Mutating a nanobody against a putative restriction endonuclease domain

The target is a putative restriction endonuclease domain-containing protein from Bacteroidota.

Target sequence: MATQIQKRLFTVAEYHKMGEVGILPERGVELINGEIIEMSPIGSKHAKVVKKLNKMLGKIFGDEAIISIQDPIIANDLSEPEPDVAVLKYRADFYEDELPHGEDVLLIIEVADTTLVYDSKVKLPLYAASGIPECWVIDLRKKEIQVYWQADDNAYRYLELFHLEDAIHAKTINLELSVAEIFG

Starting nanobody, numbered sequentially rather than by an antibody scheme: QVQLQESGGGLVQPGGSLRLSCAASGFPFANATMSWVRQAPGEGREWVSDINGLSGRTYYADSVKGRFTIARDNVKNTLYLLMDSLKSDDTAVYYCARPSPVSLDADDYAYWGQGTQVTVSS

Predicted structure:
Amino acid sequence: MATQIQKRLFTVAEYHKMGEVGILPERGVELINGEIIEMSPIGSKHAKVVKKLNKMLGKIFGDEAIISIQDPIIANDLSEPEPDVAVLKYRADFYEDELPHGEDVLLIIEVADTTLVYDSKVKLPLYAASGIPECWVIDLRKKEIQVYWQADDNAYRYLELFHLEDAIHAKTINLELSVAEIFG
Amino acid sequence: QVQLQESGGGLVQPGGSLRLSCAASGFPFANATMSWVRQAPGEGREWVSDINGLSGRTYYADSVKGRFTIARDNVKNTLYLLMDSLKSDDTAVYYCARPSPVSLDADDYAYWGQGTQVTVSS
């Protein structure tokens, strides 16, 4: 028989209770597969891309969607990630009473450098399992955008790569962006 | 305050030609796929053609393929439909439409113009 130490995993409800009683840091944490994860500070190049996406997507979607920036979503009972960008189905209450769930998310965009690639590989299976139809990973060092779509269990069935010379095309919604403009 | 305004409709004889235009404002036209959709009296809407924003790739319904040409001018924010070899069953109100940015459903459009009448005499 294997003897191993078992981690006590936290639910989203327990995580919120910890936040209510003040035992979590004010910022820089997320809940992933029952574990509280401390996030590294982001650099200026990462922040630039997030700002550009916010401006571009806000204009494109207008009132047709809500653009969520580094705010939590509920991926399952054990996971509350904070994706860099999420395109949410429009709701007039702006999700006031309940955080968005996977079925509310049309697109996730994660911005990564080489040191953050592991976190996106942990998050991709999570996003697929929650039924999020499409996820982009923006690699700041390669200046490359990975587009994953068609969730099937805990993976995305397809991947396409886009580079600076390309117009990136979403696979599940009508969104077209210049890759050069994203990185510019 | 999205606005789509069609023009160029009219009465033509079978075999004739028309050029429709649609002036667009209030959204990033160059990033949007644009559509022509038509509706004959007493019928449902029928998709005619799409054109992608940045790539400019075009798509056509089988009923118009080879006879109609969709085009766009992203500097003037204008969508066009050149219709050649018109037939009586092309008679319809033609709408300029912006597909929903959040859905690929062919019947899911975020905005419509008022339409322009095309009548092909029989």

Every structure and binding outcome here is a computed prediction, not a measurement.

Would you keep the binder's S103->T variant or drop it? Either way; predicted binding hardly shifts. In CDR3, serine's backbone hydrogen-bonds to target N174, whereas threonine only grazes target I173 and N174. Hydrogen bonds come and go elsewhere, perhaps balancing out, and the starting design remains the running best.

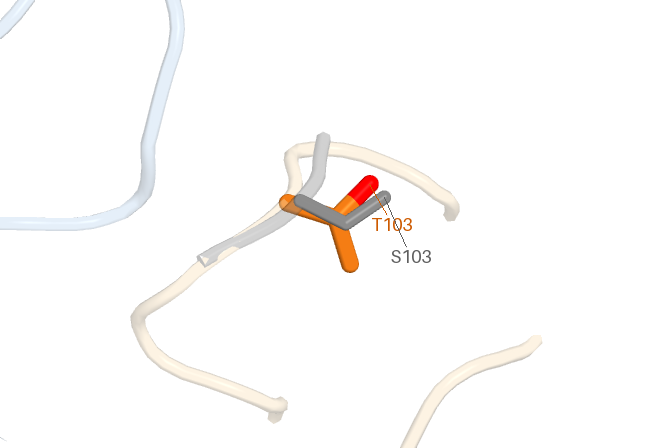
S103->T, with the old side chain gray and the new one orange; target residues, blue in other close-ups, are too distant to appear. Here and below, any dashes link polar atoms that lie close in one sampled model; the text goes by what most predictions agree on, which may be fewer bonds.

Would R98->E + V102->E + L104->I disrupt binding? Yes, predicted binding is severely disrupted. Originally, binder R98 hydrogen-bonds to the backbone of target I60, V102 rests against target F61, E64 and L106, and L104 covers target T172 to N174. The variant cannot be placed reliably. Two new carboxylates may repel target E64, but no mutation is tested alone.

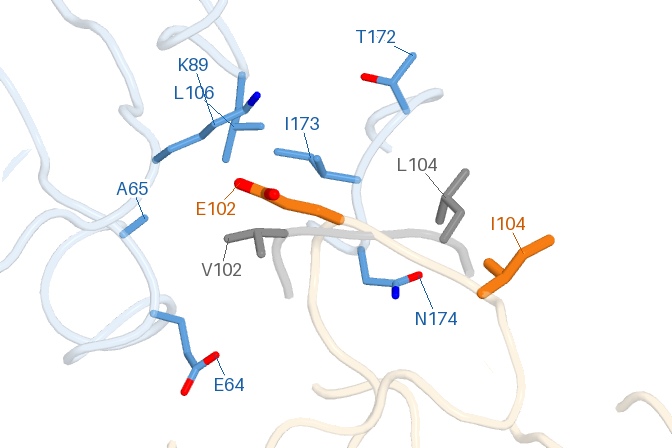
V102->E + L104->I laid onto the earlier pose, near target E64, L106 and T172 to N174.

Is N52->T + L54->V positive, negative or null for affinity? Positive, the prediction says, and both CDR2 mutations join the running best. Binder position 52 only brushes target E176 before and after. V54 keeps leucine's contacts with target A167, E176 and L177 and adds S178, while binder S55 gains a hydrogen bond to target E176. Compact, branched valine may suit this strand surface, though the pair shares the credit.

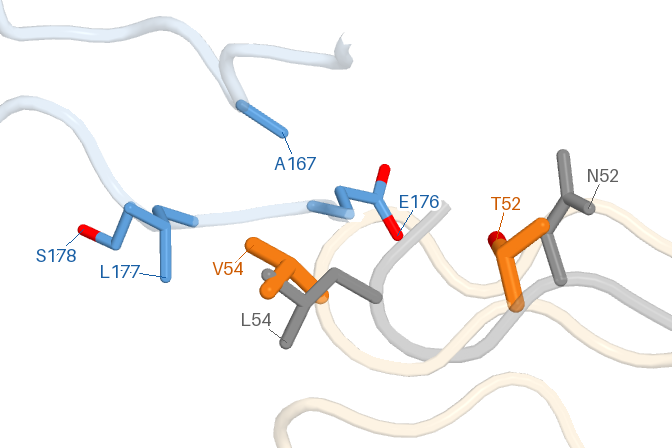
N52->T + L54->V beside target A167, E176, L177 and S178.

Can you tell whether A32->H + P101->V + V102->T damages the interface? It is predicted to benefit binding, and all three carry forward. In CDR1, H32 reaches target I60, where alanine had no lasting contact. V101 keeps proline's contacts, adds target I60 and L175, and forms a backbone hydrogen bond to target E64, plausibly through the amide hydrogen that proline lacks. T102 retains valine's partners. Binder R98 trades its bond to target I60 for a salt bridge with target E64, which binder S100 now also hydrogen-bonds. The individual contributions remain unresolved.

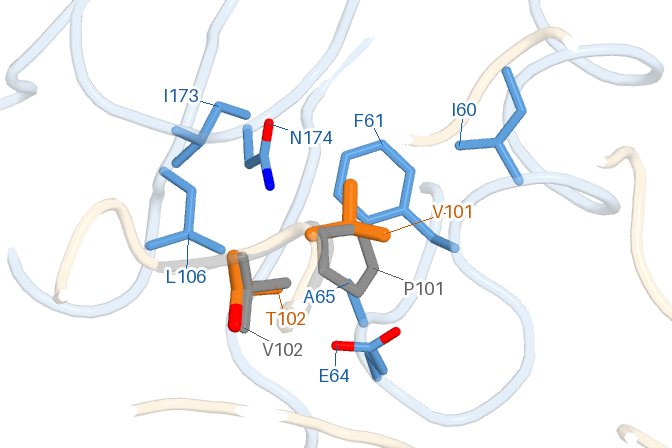
P101->V + V102->T among target I60, F61, E64, L106 and N174.

Would N31->K + G56->L make the binder better? Probably not; predicted binding looks unchanged, so neither is kept. K31 lies against target I60 as asparagine did and adds a salt bridge to target E181, while binder position 56 stays out of steady contact. Binder V54 loses target L177 and V101 loses target L175, which may offset the new bridge.

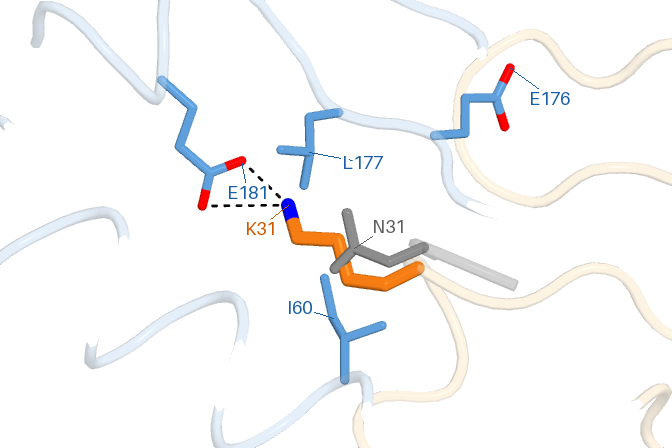
N31->K near target I60, E176, L177 and E181.

Would you keep T33->P + R98->G + L104->Y or drop it? Drop it; predicted binding suffers greatly. In the running best, T33 hydrogen-bonds to target N174, R98 pairs with target E64, and L104 lies along the target's T172 to N174 loop. Proline lacks the hydroxyl, glycine lacks the charge and tyrosine needs more room. Any of these could matter, since no dependable binding arrangement emerges.

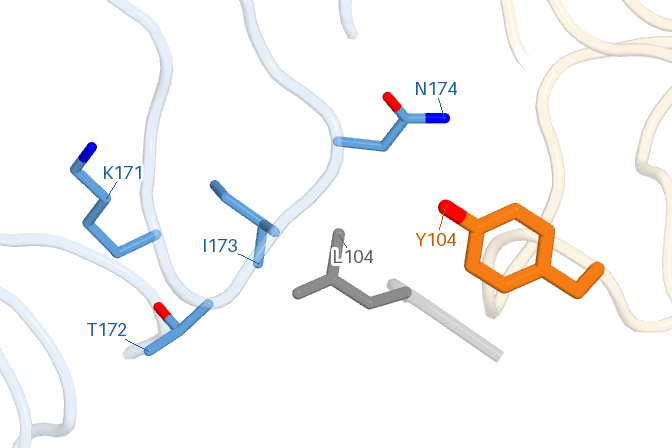
L104->Y laid onto the earlier pose, beside target K171 to N174.

Would S55->G + V101->D disrupt binding? Yes, modelled binding is badly disrupted, leaving the binder's placement uncertain. Binder S55 bonds to target E176 through both backbone and side chain, and glycine removes the hydroxyl. V101 sits among target I60, F61, E64 and L175, a largely nonpolar site with an acidic edge that probably tolerates aspartate poorly.

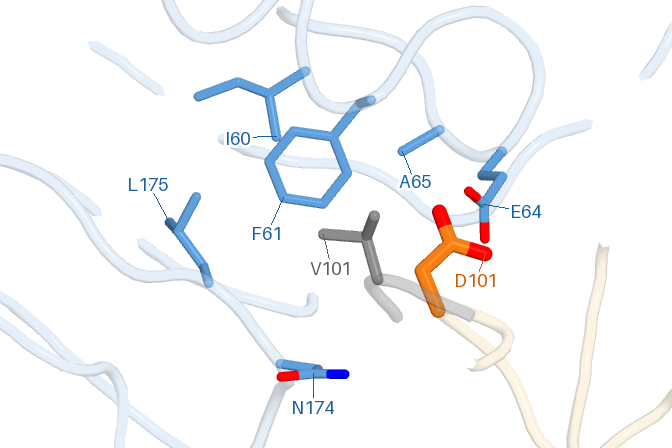
V101->D laid onto the earlier pose, among target I60, F61, E64 and L175.

How does V54->N rate for affinity: positive, negative or null? Negative, by prediction. Asparagine preserves the backbone bond to target E176 but gives up valine's packing against target A167, E176, L177 and S178. This lone mutation suggests that the strand surface wants a nonpolar side chain as well as a backbone partner.

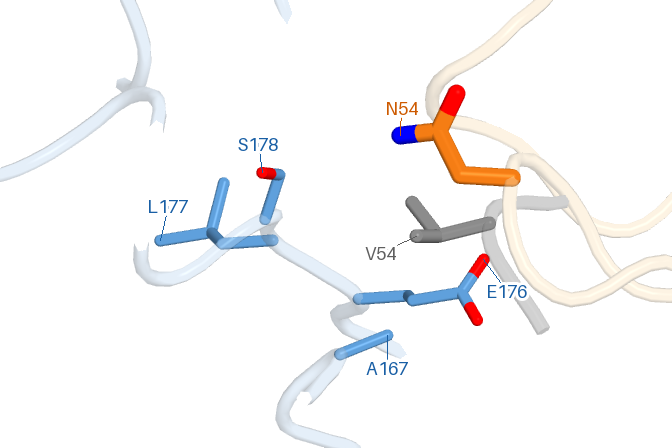
V54->N facing target A167, E176, L177 and S178.

Does N31->Y damage the interface? No, it is expected to benefit binding, and it enters the running best. Asparagine rested only on target I60. Tyrosine spreads across target M56, I60, L177 and E181 and hydrogen-bonds to E181. A ring for the nonpolar patch and a hydroxyl for its acidic rim apparently outweigh binder V101's lost contact with target L175.

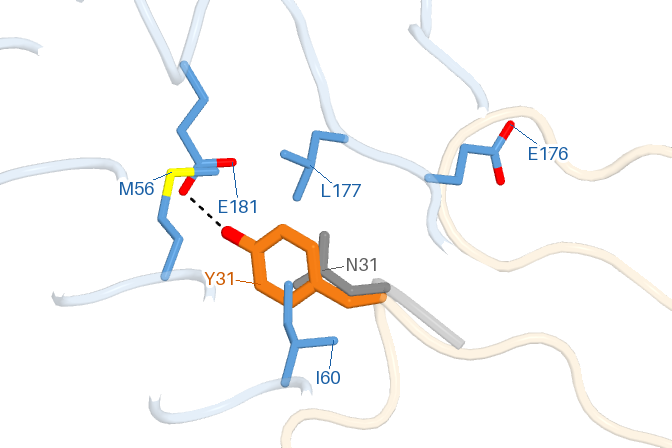
N31->Y with target M56, I60, L177 and E181.

Would P28->F + V54->I + R98->N improve the binder? Probably not; the prediction looks worse. F28 keeps proline's partners, target K59 and I60, and I54 keeps valine's. N98, however, loses the salt bridge to target E64, and binder Y31 no longer packs against target E181. The missing charge is a plausible cause, though this round does not isolate it.

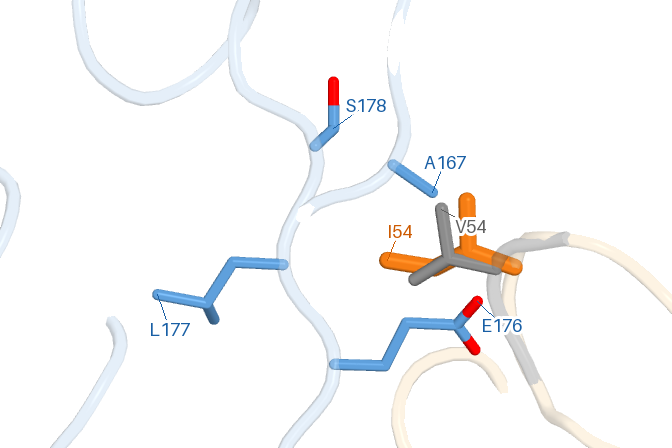
V54->I against target A167, E176, L177 and S178.

Would you keep S100->A or drop it? Either way; computed binding is about level, and the running best retains serine. Its hydrogen bonds to target E64 and N174 give way to glancing contacts, and binder Y31 loses target M56. The contacts do not explain why this costs so little.

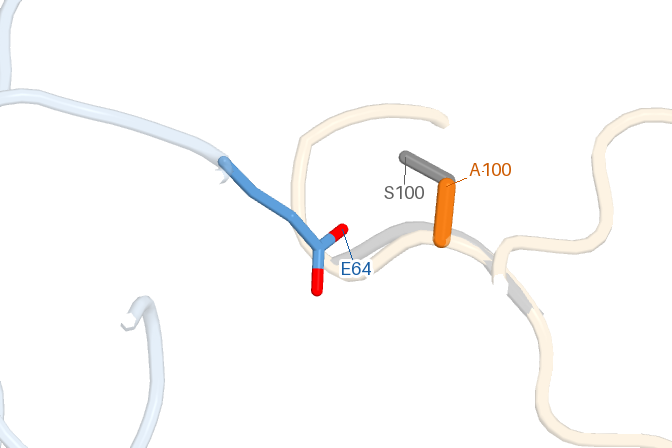
S100->A next to target E64.

Would R98->H + V101->I disrupt binding? Yes, predicted binding weakens. I101 reproduces valine's contacts, but the shorter, mostly neutral H98 only skims target E64, so the lost salt bridge is again a suspect. Meanwhile, target N174 exchanges a hydrogen bond with binder T33 for one with the backbone of binder S103.

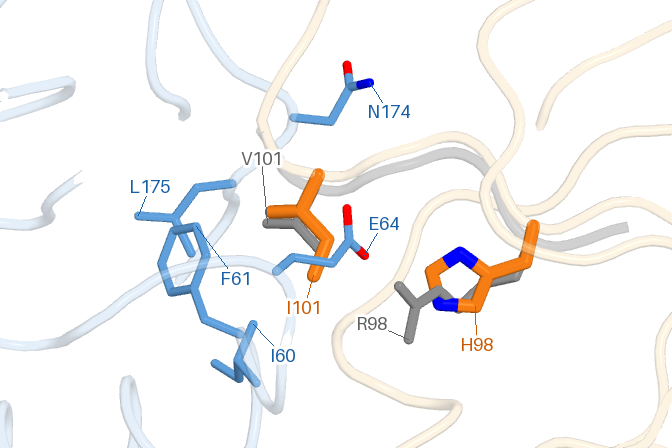
R98->H + V101->I near target I60, F61, E64 and N174.

Is P28->V + G53->K positive, negative or null for affinity? Strongly negative in the model. V28 holds target K59 but loses I60. K53 leans on target E176 without glycine's backbone bond, and binder Y31 loses its packing against target M56, L177 and E181. A long side chain replacing glycine may displace both loops, although losing the rigid proline could contribute.

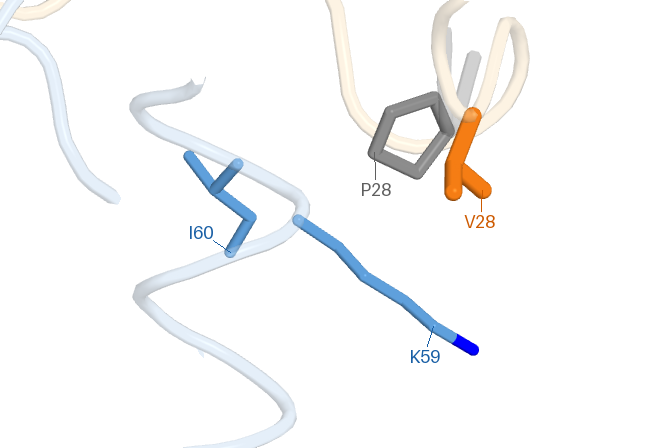
P28->V beside target K59 and I60.

Can you tell whether T33->L + V101->G harms the interface? Binding is predicted to hold, though neither mutation is adopted. L33 loses threonine's hydrogen bond to target N174. G101 sheds valine's packing yet retains the backbone bonds to target E64 and N174, suggesting that these matter more than the side chain. Elsewhere, binder S103 gains a bond to target N174 and binder S100 loses one to target E64.

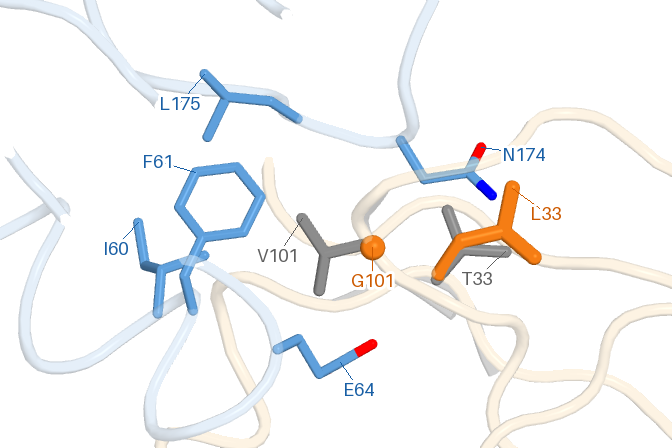
T33->L + V101->G with target I60, F61, E64 and N174.

Would H32->A + V54->L make the binder better? Probably not; restoring these starting residues looks worse in the model. Alanine forfeits histidine's packing and hydrogen bond at target I60. Leucine matches valine's contacts, although binder Y31 stops packing against target E181. The contacts point toward the missing histidine without clearing leucine.

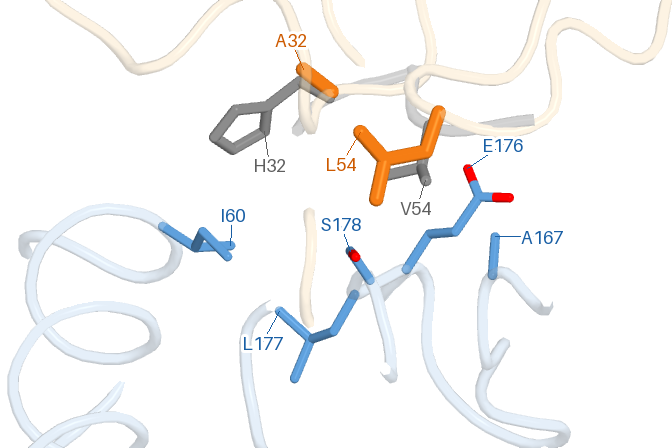
H32->A + V54->L near target I60, A167 and E176 to S178.

Would you keep T52->Y + G53->D + R98->H or drop it? Drop it; expected binding falls sharply, and the model finds no trustworthy fit. Previously, T52 lightly touched target E176, G53 bonded to it through the backbone, and R98 paired with target E64. Added bulk and negative charge beside target E176 may compound the removal of arginine.

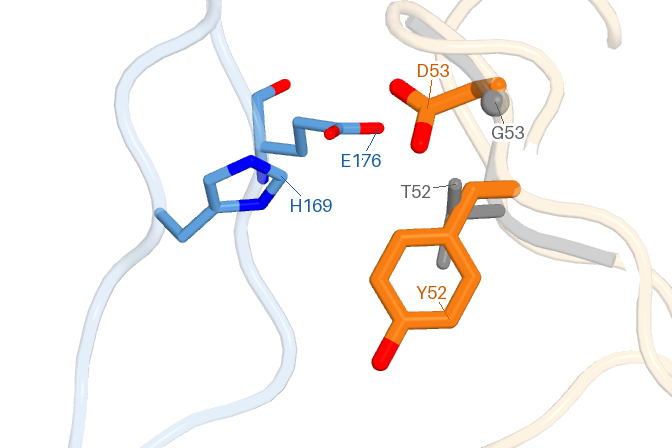
T52->Y + G53->D with target H169 and E176.

Would R57->T + V101->Y + S103->T disrupt binding? Yes, predicted binding drops steeply. Binder position 57 has no stable contact before or after, and 103 remains marginal. Y101 keeps valine's packing partners, but loses the backbone bond to target E64 and bonds to the backbone of target I60. Binder H32 loses its hold on that residue, and Y31 loses target M56, so the large ring may crowd out CDR1.

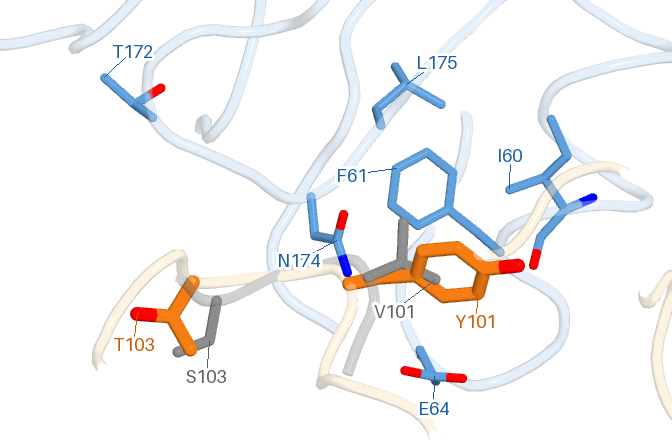
V101->Y + S103->T among target I60, F61, E64, T172 and N174.

The best design overall, predicted to bind far better than the start, carries N31->Y + A32->H + N52->T + L54->V + P101->V + V102->T.

Final sequence: QVQLQESGGGLVQPGGSLRLSCAASGFPFAYHTMSWVRQAPGEGREWVSDITGVSGRTYYADSVKGRFTIARDNVKNTLYLLMDSLKSDDTAVYYCARPSVTSLDADDYAYWGQGTQVTVSS

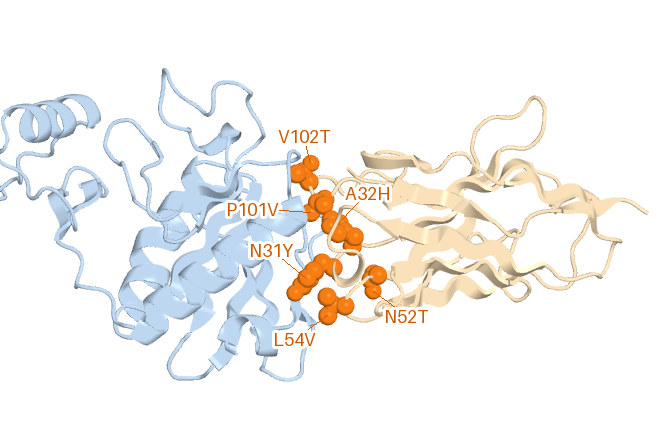
The final complex, with the target pale blue, the binder pale orange and the mutated side chains as orange spheres.

What does this target want from a binder? In CDR1, the predictions favor tyrosine at 31, spanning target M56, I60, L177 and E181, with binder P28 and H32 also against target I60. In CDR2, they favor glycine at 53 and serine at 55 to hydrogen-bond with target E176, flanking a compact nonpolar valine at 54. In CDR3, they favor arginine at 98 opposite target E64 and a small residue at 101 whose backbone can bond to target E64 and N174. Binder T102 and L104 complete the packing, though neither is tested alone.

The predictions disfavor polar asparagine at binder position 54. On the less certain evidence of combined mutations, they also argue against replacing R98, enlarging G53, putting a bulky ring at 101, or placing acidic side chains beside target E64 and E176.